Researcher: The target is a bacterial nucleotidyltransferase domain-containing protein, possibly just one domain of it.

Target sequence: MAATLTRDVEEVRRIVLDALRGQAARVFLFGSYARGEARPTSDIDVAILPVAPLTRGTLSLLRERLEESSVASEVDLVDLSDADEALRARVFQEGIEWSASGSV

Starting binder, an 85-residue minibinder: HLSLEERLERLRERLIPIQLKKAEVLANRVGFTPEQKAKLAEEGKSILKDFKEITKTQNRPEIYDSAKEFPKKMKKLIEKIAAEN

Structure prediction before any mutation:
């Protein structure tokens, strides 16, 4: 059970970072997965903070790739440039950064 | 960008079957009994039927957003069945 959830998160990370390759953005895992409280039906919450404008269509294509992937959990992508203050604070407080500068 | 016709065809031919398979995977992870799986299949058909009716009456780009509600409804159904004995 837990090993399957970890593989899903790793696959989501791979898909997201690949889609954003060459673009200036920071990426965070947040929500129940970041808090270690995820269950089999929990969404995988991912926040993206563009440092520069993303190429048009990037997020739409990324959502499509996630929908068509082997990841059974629903992935909720949030663009932090459009998020309200409460959501930004939550992501910055509990989020685990995936960007190459943080994890690789 | 996909045209409306391409979006509707993708919805009908790829996304719905993919989402049904993902729902099956989630039910297995939750540990559904054969009885619970049968209930998921039966009530899931109702969700799919309702969605197909909506696609017949709403031929607008916004129907694509309604299709995104399908996996959310399937997940809620799984959670409902899991909470029952």
């Amino acid at each position: 059970m837990a090993a399957t959830l970890t593989r899903d998160v790793e696959e989501v990370r791979r898909i997201v970072l690949d889609a954003l390759r060459g673009q200036a953005a920071r990426v965070f895992l947040f929500g129940s997965y970041a808090r270690g409280e995820a269950r089999p039906t929990s969404d995988i919450d991912v926040a993206i903070l563009p440092v520069a404008p993303l190429t048009r269509g990037t997020l739409s294509l990324l959502r499509e790739r996630l929908e068509e992937s082997s990841v059974a959990s629903e992935v909720d992508l949030v663009d932090l440039s459009d998020a309200d203050e409460a959501l930004r604070a939550r992501v910055f407080q509990e989020g685990i950064e995936w960007s190459a500068s943080g994890s690789v | 960008h996909l045209s409306l016709e391409e979006r509707l065809e993708r919805l009908r031919e790829r996304l719905i079957p993919i989402q049904l398979k993902k729902a099956e995977v989630l039910a297995n992870r939750v540990g559904f009994t054969p009885e619970q799986k049968a209930k998921l299949a039966e009530e899931g058909k109702s969700i799919l039927k309702d969605f197909k009716e909506i696609t017949k009456t709403q031929n607008r780009p916004e129907i694509y957003d309604s299709a995104k509600e399908f996996p959310k409804k399937m997940k809620k159904l799984i959670e409902k069945i899991a909470a029952e004995n």

What is the site like?

Modeller: It is largely acidic. The target presents Asp8, Glu64, Glu67 and Glu68 on helices, Asp43 and Asp76 on strands, and two loops, one carrying Pro40 and Thr41, the other running from Ser69 to Glu74. The binder meets it with its first and third helices. Every structure here, and every gain, loss or tie, is computed rather than measured.

Researcher: Taking the starting binder as the current lead, does arginine in place of its Lys72 improve binding, or is it a liability?

Modeller: Neither; it is predicted to be neutral. Both side chains only graze the target's Glu74. The binder's Arg14 loses its salt bridge to target Glu64, at no apparent cost.

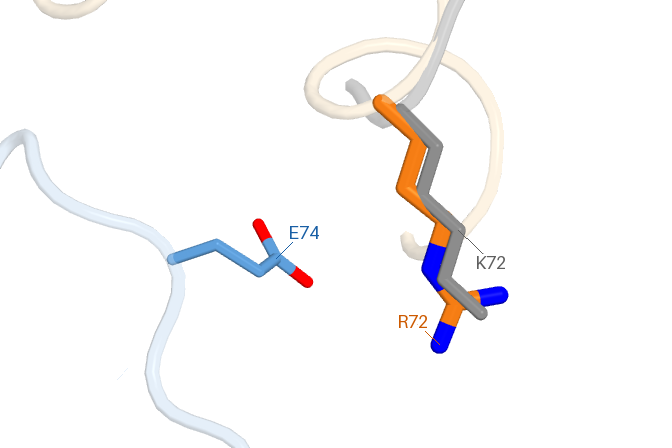
Arginine in place of Lys72 near target Glu74, with the old side chain gray, the new one orange and target residues blue, as in all the close-ups. Only one of the repeated predictions is pictured each time, with dashes for its possible hydrogen bonds; the text counts only contacts that most of the models share.

Researcher: Is a candidate with alanine in place of Leu15, aspartate in place of Lys22 and tyrosine in place of Lys75 an improvement?

Modeller: No, it is a large predicted step backward, with no reliable binding arrangement. In the lead, Lys22 hydrogen-bonds to the backbone of target Leu66, Glu67, Ser69 and Val71, Lys75 pairs with target Asp43, and Leu15 is peripheral. Losing two positive charges and adding a negative one plausibly suits this acidic site badly, but the blame cannot be divided.

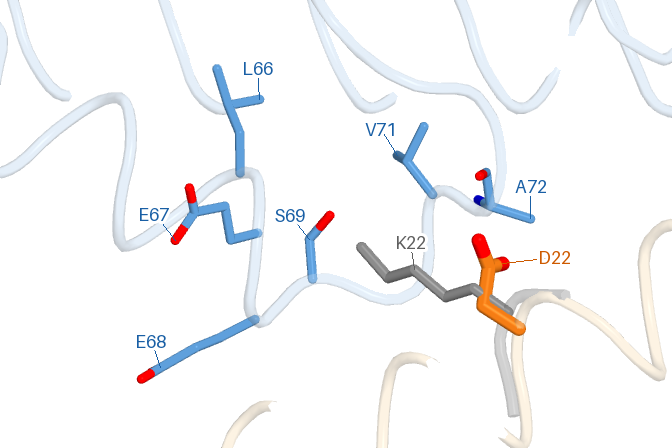
Aspartate in place of Lys22, laid onto the earlier design's pose, with target Leu66 to Ser69, Val71 and Ala72.

Researcher: How does tyrosine in place of Ile18 alter the interaction?

Modeller: The predicted interaction is diminished. Tyrosine rests against target Glu68, as isoleucine does, and adds hydrogen bonds to the backbone of Glu68 and Ser69. However, the binder's Lys22 loses its bond to target Leu66, and Arg14 its bridge to target Glu64. The bulkier ring may disturb its neighbours more than the new bonds repay.

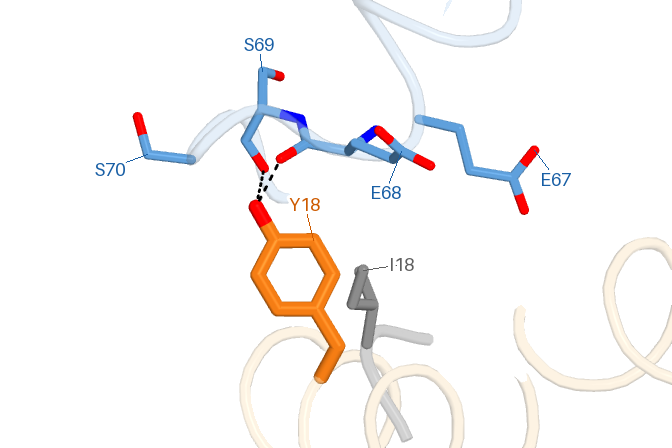
Tyrosine in place of Ile18, with target Glu67, Glu68, Ser69 and Ser70.

Researcher: Does tyrosine in place of Lys72 give better affinity than the current lead has?

Modeller: No, computed affinity is about equal. Lysine's marginal touch on target Glu74 disappears, suggesting it contributes little. Elsewhere, the binder's Val30 reaches target Pro40, while Arg14 again lets go of target Glu64.

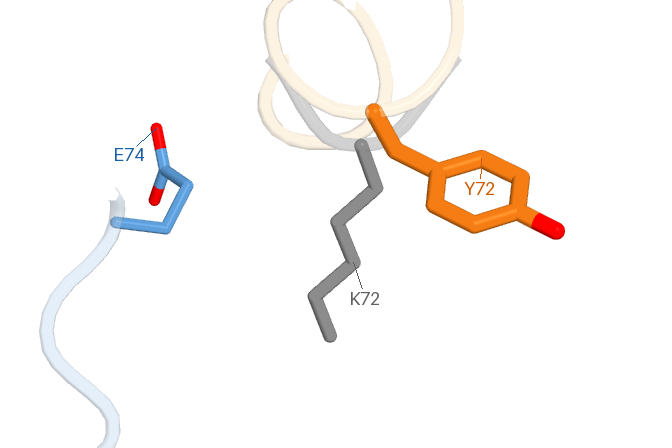
Tyrosine in place of Lys72, with target Glu74.

Researcher: Suppose the binder had glutamate in place of Lys22. What would happen?

Modeller: Binding would be expected to weaken sharply, and no convincing complex emerges. Lysine's ammonium group can donate hydrogen bonds to several backbone carbonyls at once, while its chain lies against target Val71 and Ala72. A carboxylate cannot donate those bonds and would probably be repelled.

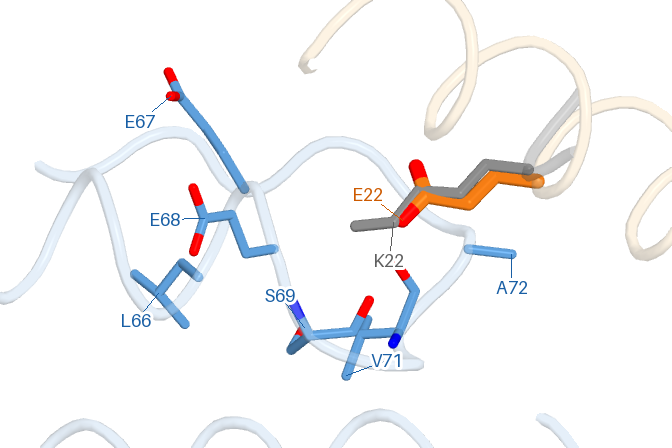
Glutamate in place of Lys22, with target Leu66 to Ser69, Val71 and Ala72.

Researcher: Tell me whether valine in place of Leu26 affects binding.

Modeller: It seems to: predicted binding improves, and this candidate becomes the current lead. Valine keeps leucine's contact with target Ala72 and adds Thr41. The binder's Arg29 and Val30 both settle against target Pro40, so the shorter side chain may let the helix nestle against that loop. Arg14's bridge to target Glu64 is lost, and looks dispensable.

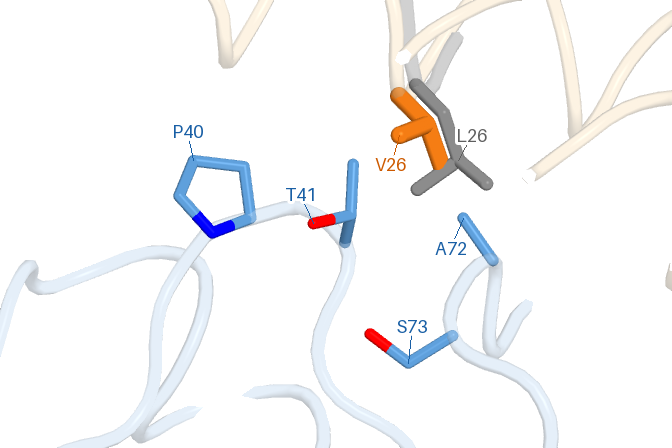
Valine in place of Leu26, with target Pro40, Thr41, Ala72 and Ser73.

Researcher: On this lead, does arginine in place of Lys72 help or hurt?

Modeller: Neither, according to the prediction. Lysine just brushes target Glu74, and arginine makes no lasting contact.

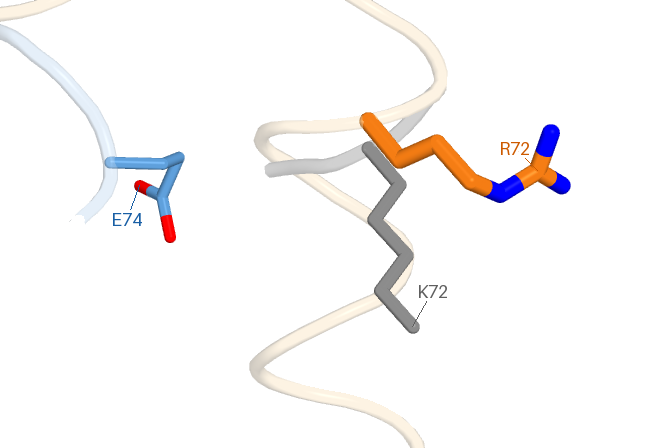
Arginine in place of Lys72 in the Val26 binder, with target Glu74.

Researcher: Is histidine in place of Ile78 an improvement over the current lead?

Modeller: No, it is a major step backward in modelled binding. Isoleucine hardly reaches target Thr41, and histidine has no stable contact. Yet the binder's Lys75 and Glu79 both lose their hold on Thr41, including Glu79's hydrogen bond. The hydrophobic isoleucine may help position this end of the third helix.

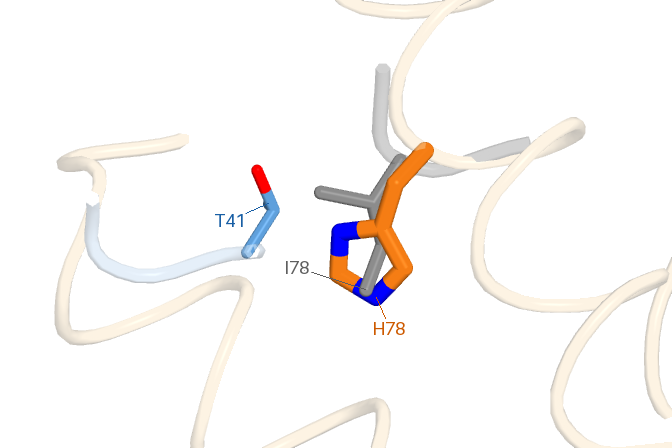
Histidine in place of Ile78, with target Thr41.

Researcher: What does histidine in place of Val30 do to the interaction?

Modeller: The computed interaction is greatly diminished. Both residues lie against target Pro40, so the contacts do not explain the drop. A larger, more polar ring may simply fit less well.

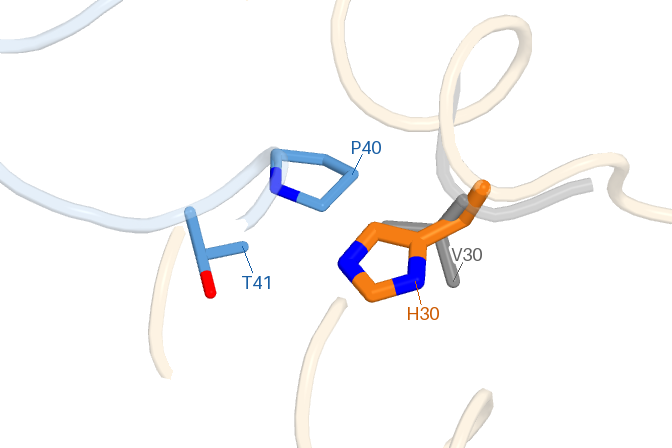
Histidine in place of Val30, with target Pro40 and Thr41.

Researcher: Do histidine in place of Ile18, valine in place of Arg29 and leucine in place of Val30 together give better affinity?

Modeller: No, predicted affinity is far poorer, and the binder finds no dependable placement. In the lead, Ile18 covers target Glu68, Val30 touches target Pro40, and Arg29 lies against target Leu5 and Pro40 while pairing with Asp8. Valine cannot form that salt bridge, though any of the three mutations could be responsible.

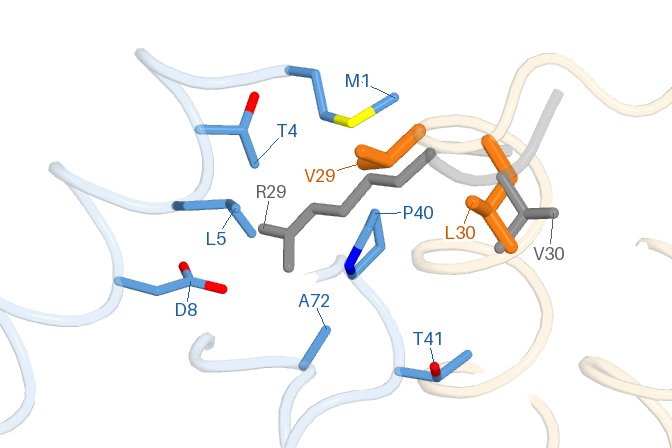
Valine in place of Arg29 and leucine in place of Val30, with target residues including Leu5, Asp8 and Pro40.

Researcher: Suppose we introduce isoleucine in place of Leu15, tyrosine in place of Arg29 and serine in place of Lys75. What happens?

Modeller: Binding is expected to weaken greatly, with no trustworthy docking. The first mutation is conservative, at a residue skimming target Glu67 and Glu68. The others remove the partners of target Asp8 and Asp43, a plausible cause, though neither is isolated.

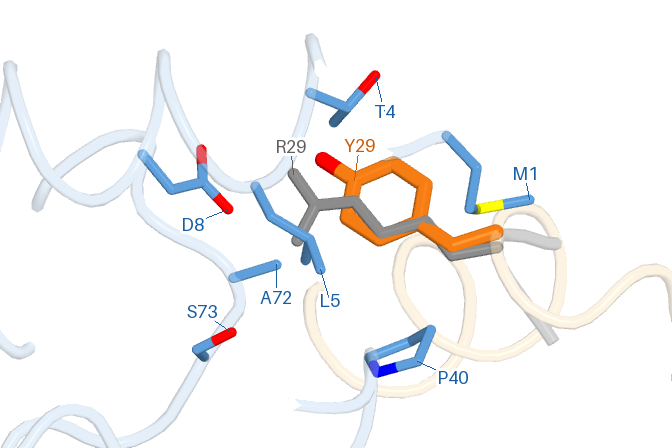
Tyrosine in place of Arg29, with target residues including Thr4, Leu5, Asp8 and Pro40.

Researcher: Does proline in place of Lys22 affect binding?

Modeller: It seems to: modelled binding weakens drastically, leaving no well-defined complex. Proline offers none of lysine's hydrogen bonds to the target backbone and can kink a helix. Since acidic residues also fare badly here, the common cause is probably the missing lysine.

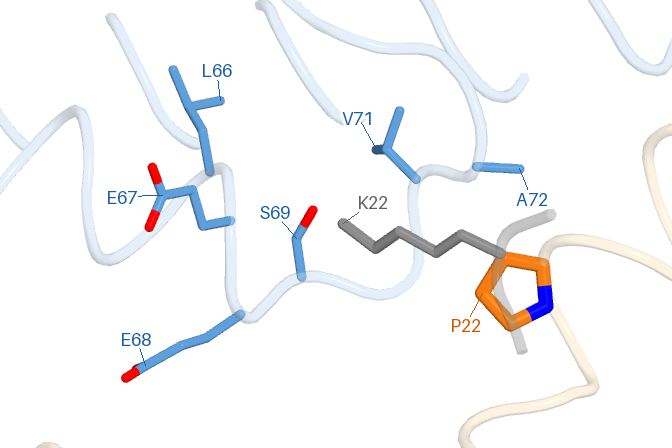
Proline in place of Lys22, with target Leu66 to Ser69, Val71 and Ala72.

Researcher: Is tryptophan in place of Arg14 a help or a liability?

Modeller: It is a predicted liability. Arginine forms a salt bridge with target Glu68, whereas tryptophan makes no consistent contact. This pairing appears to matter more than the earlier one with target Glu64.

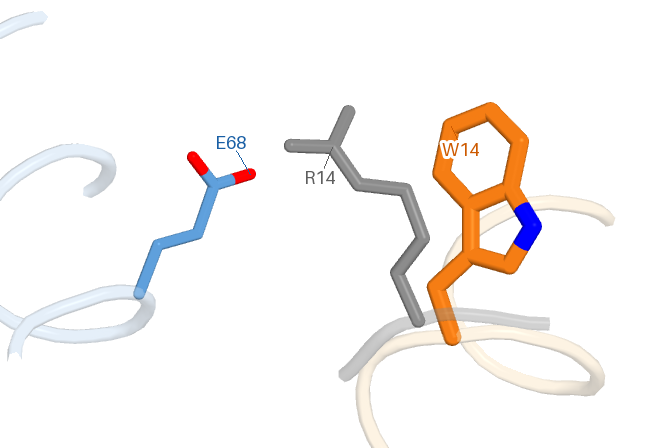
Tryptophan in place of Arg14, with target Glu68.

Researcher: Is a candidate with leucine in place of Val26, leucine in place of Phe32 and histidine in place of Pro71 an improvement?

Modeller: Yes, a large predicted improvement, and it becomes the current lead. The binder's Pro71 only grazes target Glu74, but histidine rests on it and hydrogen-bonds to the backbone of target Ala72. The restored Leu26 touches target Thr41 but not Ala72, and loop position 32 has no steady contact either way.

Elsewhere, the binder's Lys68 pairs with target Glu74, Ala67 meets target Glu67, and Arg29 hydrogen-bonds to target Ser73, while Arg29 and Val30 leave target Pro40. Removing a proline may let the third helix sit better, but no mutation can be credited alone.

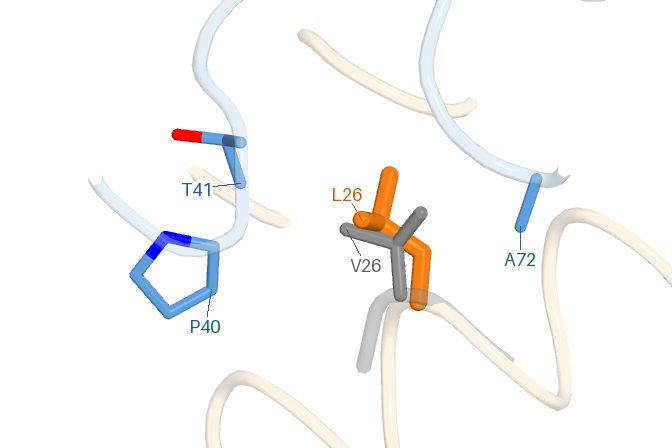
Leucine in place of Val26, with target Pro40, Thr41 and Ala72.

Researcher: How does methionine in place of Tyr64 alter the interaction?

Modeller: It is diminished in the prediction. Tyrosine spreads across target Glu64, Glu67 and Glu68, hydrogen-bonding to the last; methionine touches only the first two. The binder's Leu15 and Ala67 also lose their packing, and a new bond from Gln19 to the backbone of target Glu67 apparently does not compensate.

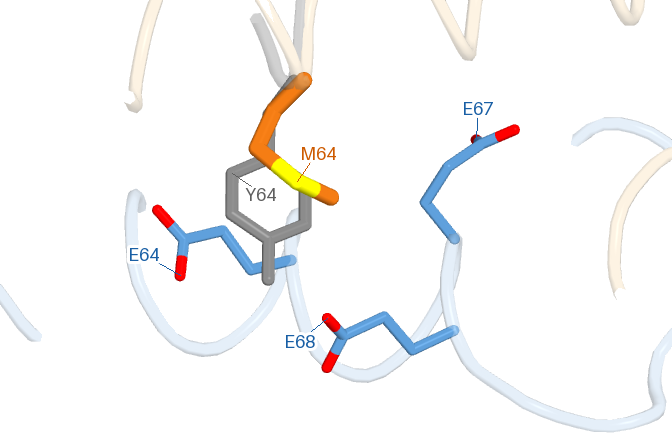
Methionine in place of Tyr64, with target Glu64, Glu67 and Glu68.

Researcher: Do methionine in place of Arg14, lysine in place of Ile18 and arginine in place of Lys75 give better affinity?

Modeller: No, computed affinity is much poorer. Met14 and Lys18 both touch target Glu68, but neither forms a salt bridge. Arg75 keeps target Thr41 and Asp43 but loses lysine's bridge to Glu74. The binder's Lys72 also loses its bridge to that glutamate, and Lys22 its bond to target Leu66, although Lys68 and His71 gain contacts with target Glu74. The causes are entangled, but placement of charge seems to count, since the net charge is unchanged.

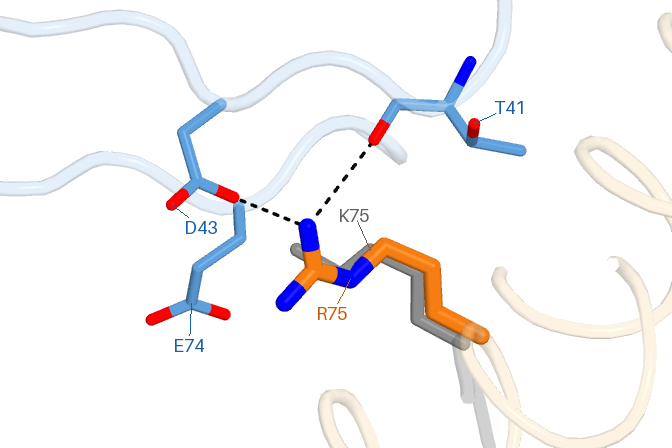
Arginine in place of Lys75, with target Thr41, Asp43 and Glu74.

Researcher: Suppose glutamate were introduced in place of Lys72. What would happen?

Modeller: Little change in binding is expected, so the current lead stays. Lysine now pairs with target Glu74, while glutamate still touches it and brings a like charge close to both Glu74 and Asp43. The contacts alone would suggest a penalty; perhaps the binder's Lys68 and Lys75 already satisfy those acids.

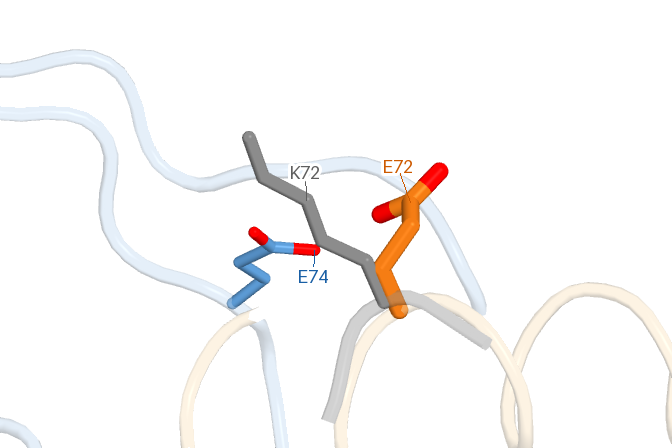
Glutamate in place of Lys72, with target Glu74.

Researcher: Which design is best overall?

Modeller: The one differing from the start only by leucine in place of Phe32 and histidine in place of Pro71. Its predicted binding is far better, with a confidently modelled interface.

Final sequence: HLSLEERLERLRERLIPIQLKKAEVLANRVGLTPEQKAKLAEEGKSILKDFKEITKTQNRPEIYDSAKEFHKKMKKLIEKIAAEN

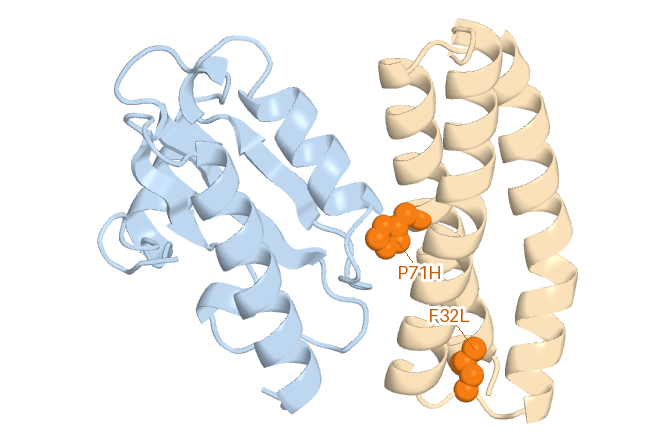
The whole final complex, with the target pale blue, the binder pale orange and the side chains that differ from the start as orange spheres.

Researcher: What does this target want from a binder?

Modeller: The predictions favor well-placed positive charges. On the first helix, that means Lys22 against the target backbone from Leu66 to Val71, Arg14 at target Glu68 and, less directly shown, Arg29 at target Asp8. On the third, the best design pairs Lys68 with target Glu74 and Asp76, and Lys75 with target Asp43 and Glu74, while Glu79 hydrogen-bonds to target Thr41.

They also favor Tyr64 across the target's glutamate-rich helix, aliphatic residues at binder positions 18, 26, 30 and 78, and His71 with Leu32 as a pair. Binder position 72 is tolerant. They count against acids or proline at 22, tryptophan at 14, tyrosine at 18, methionine at 64, and histidine at 30 or 78.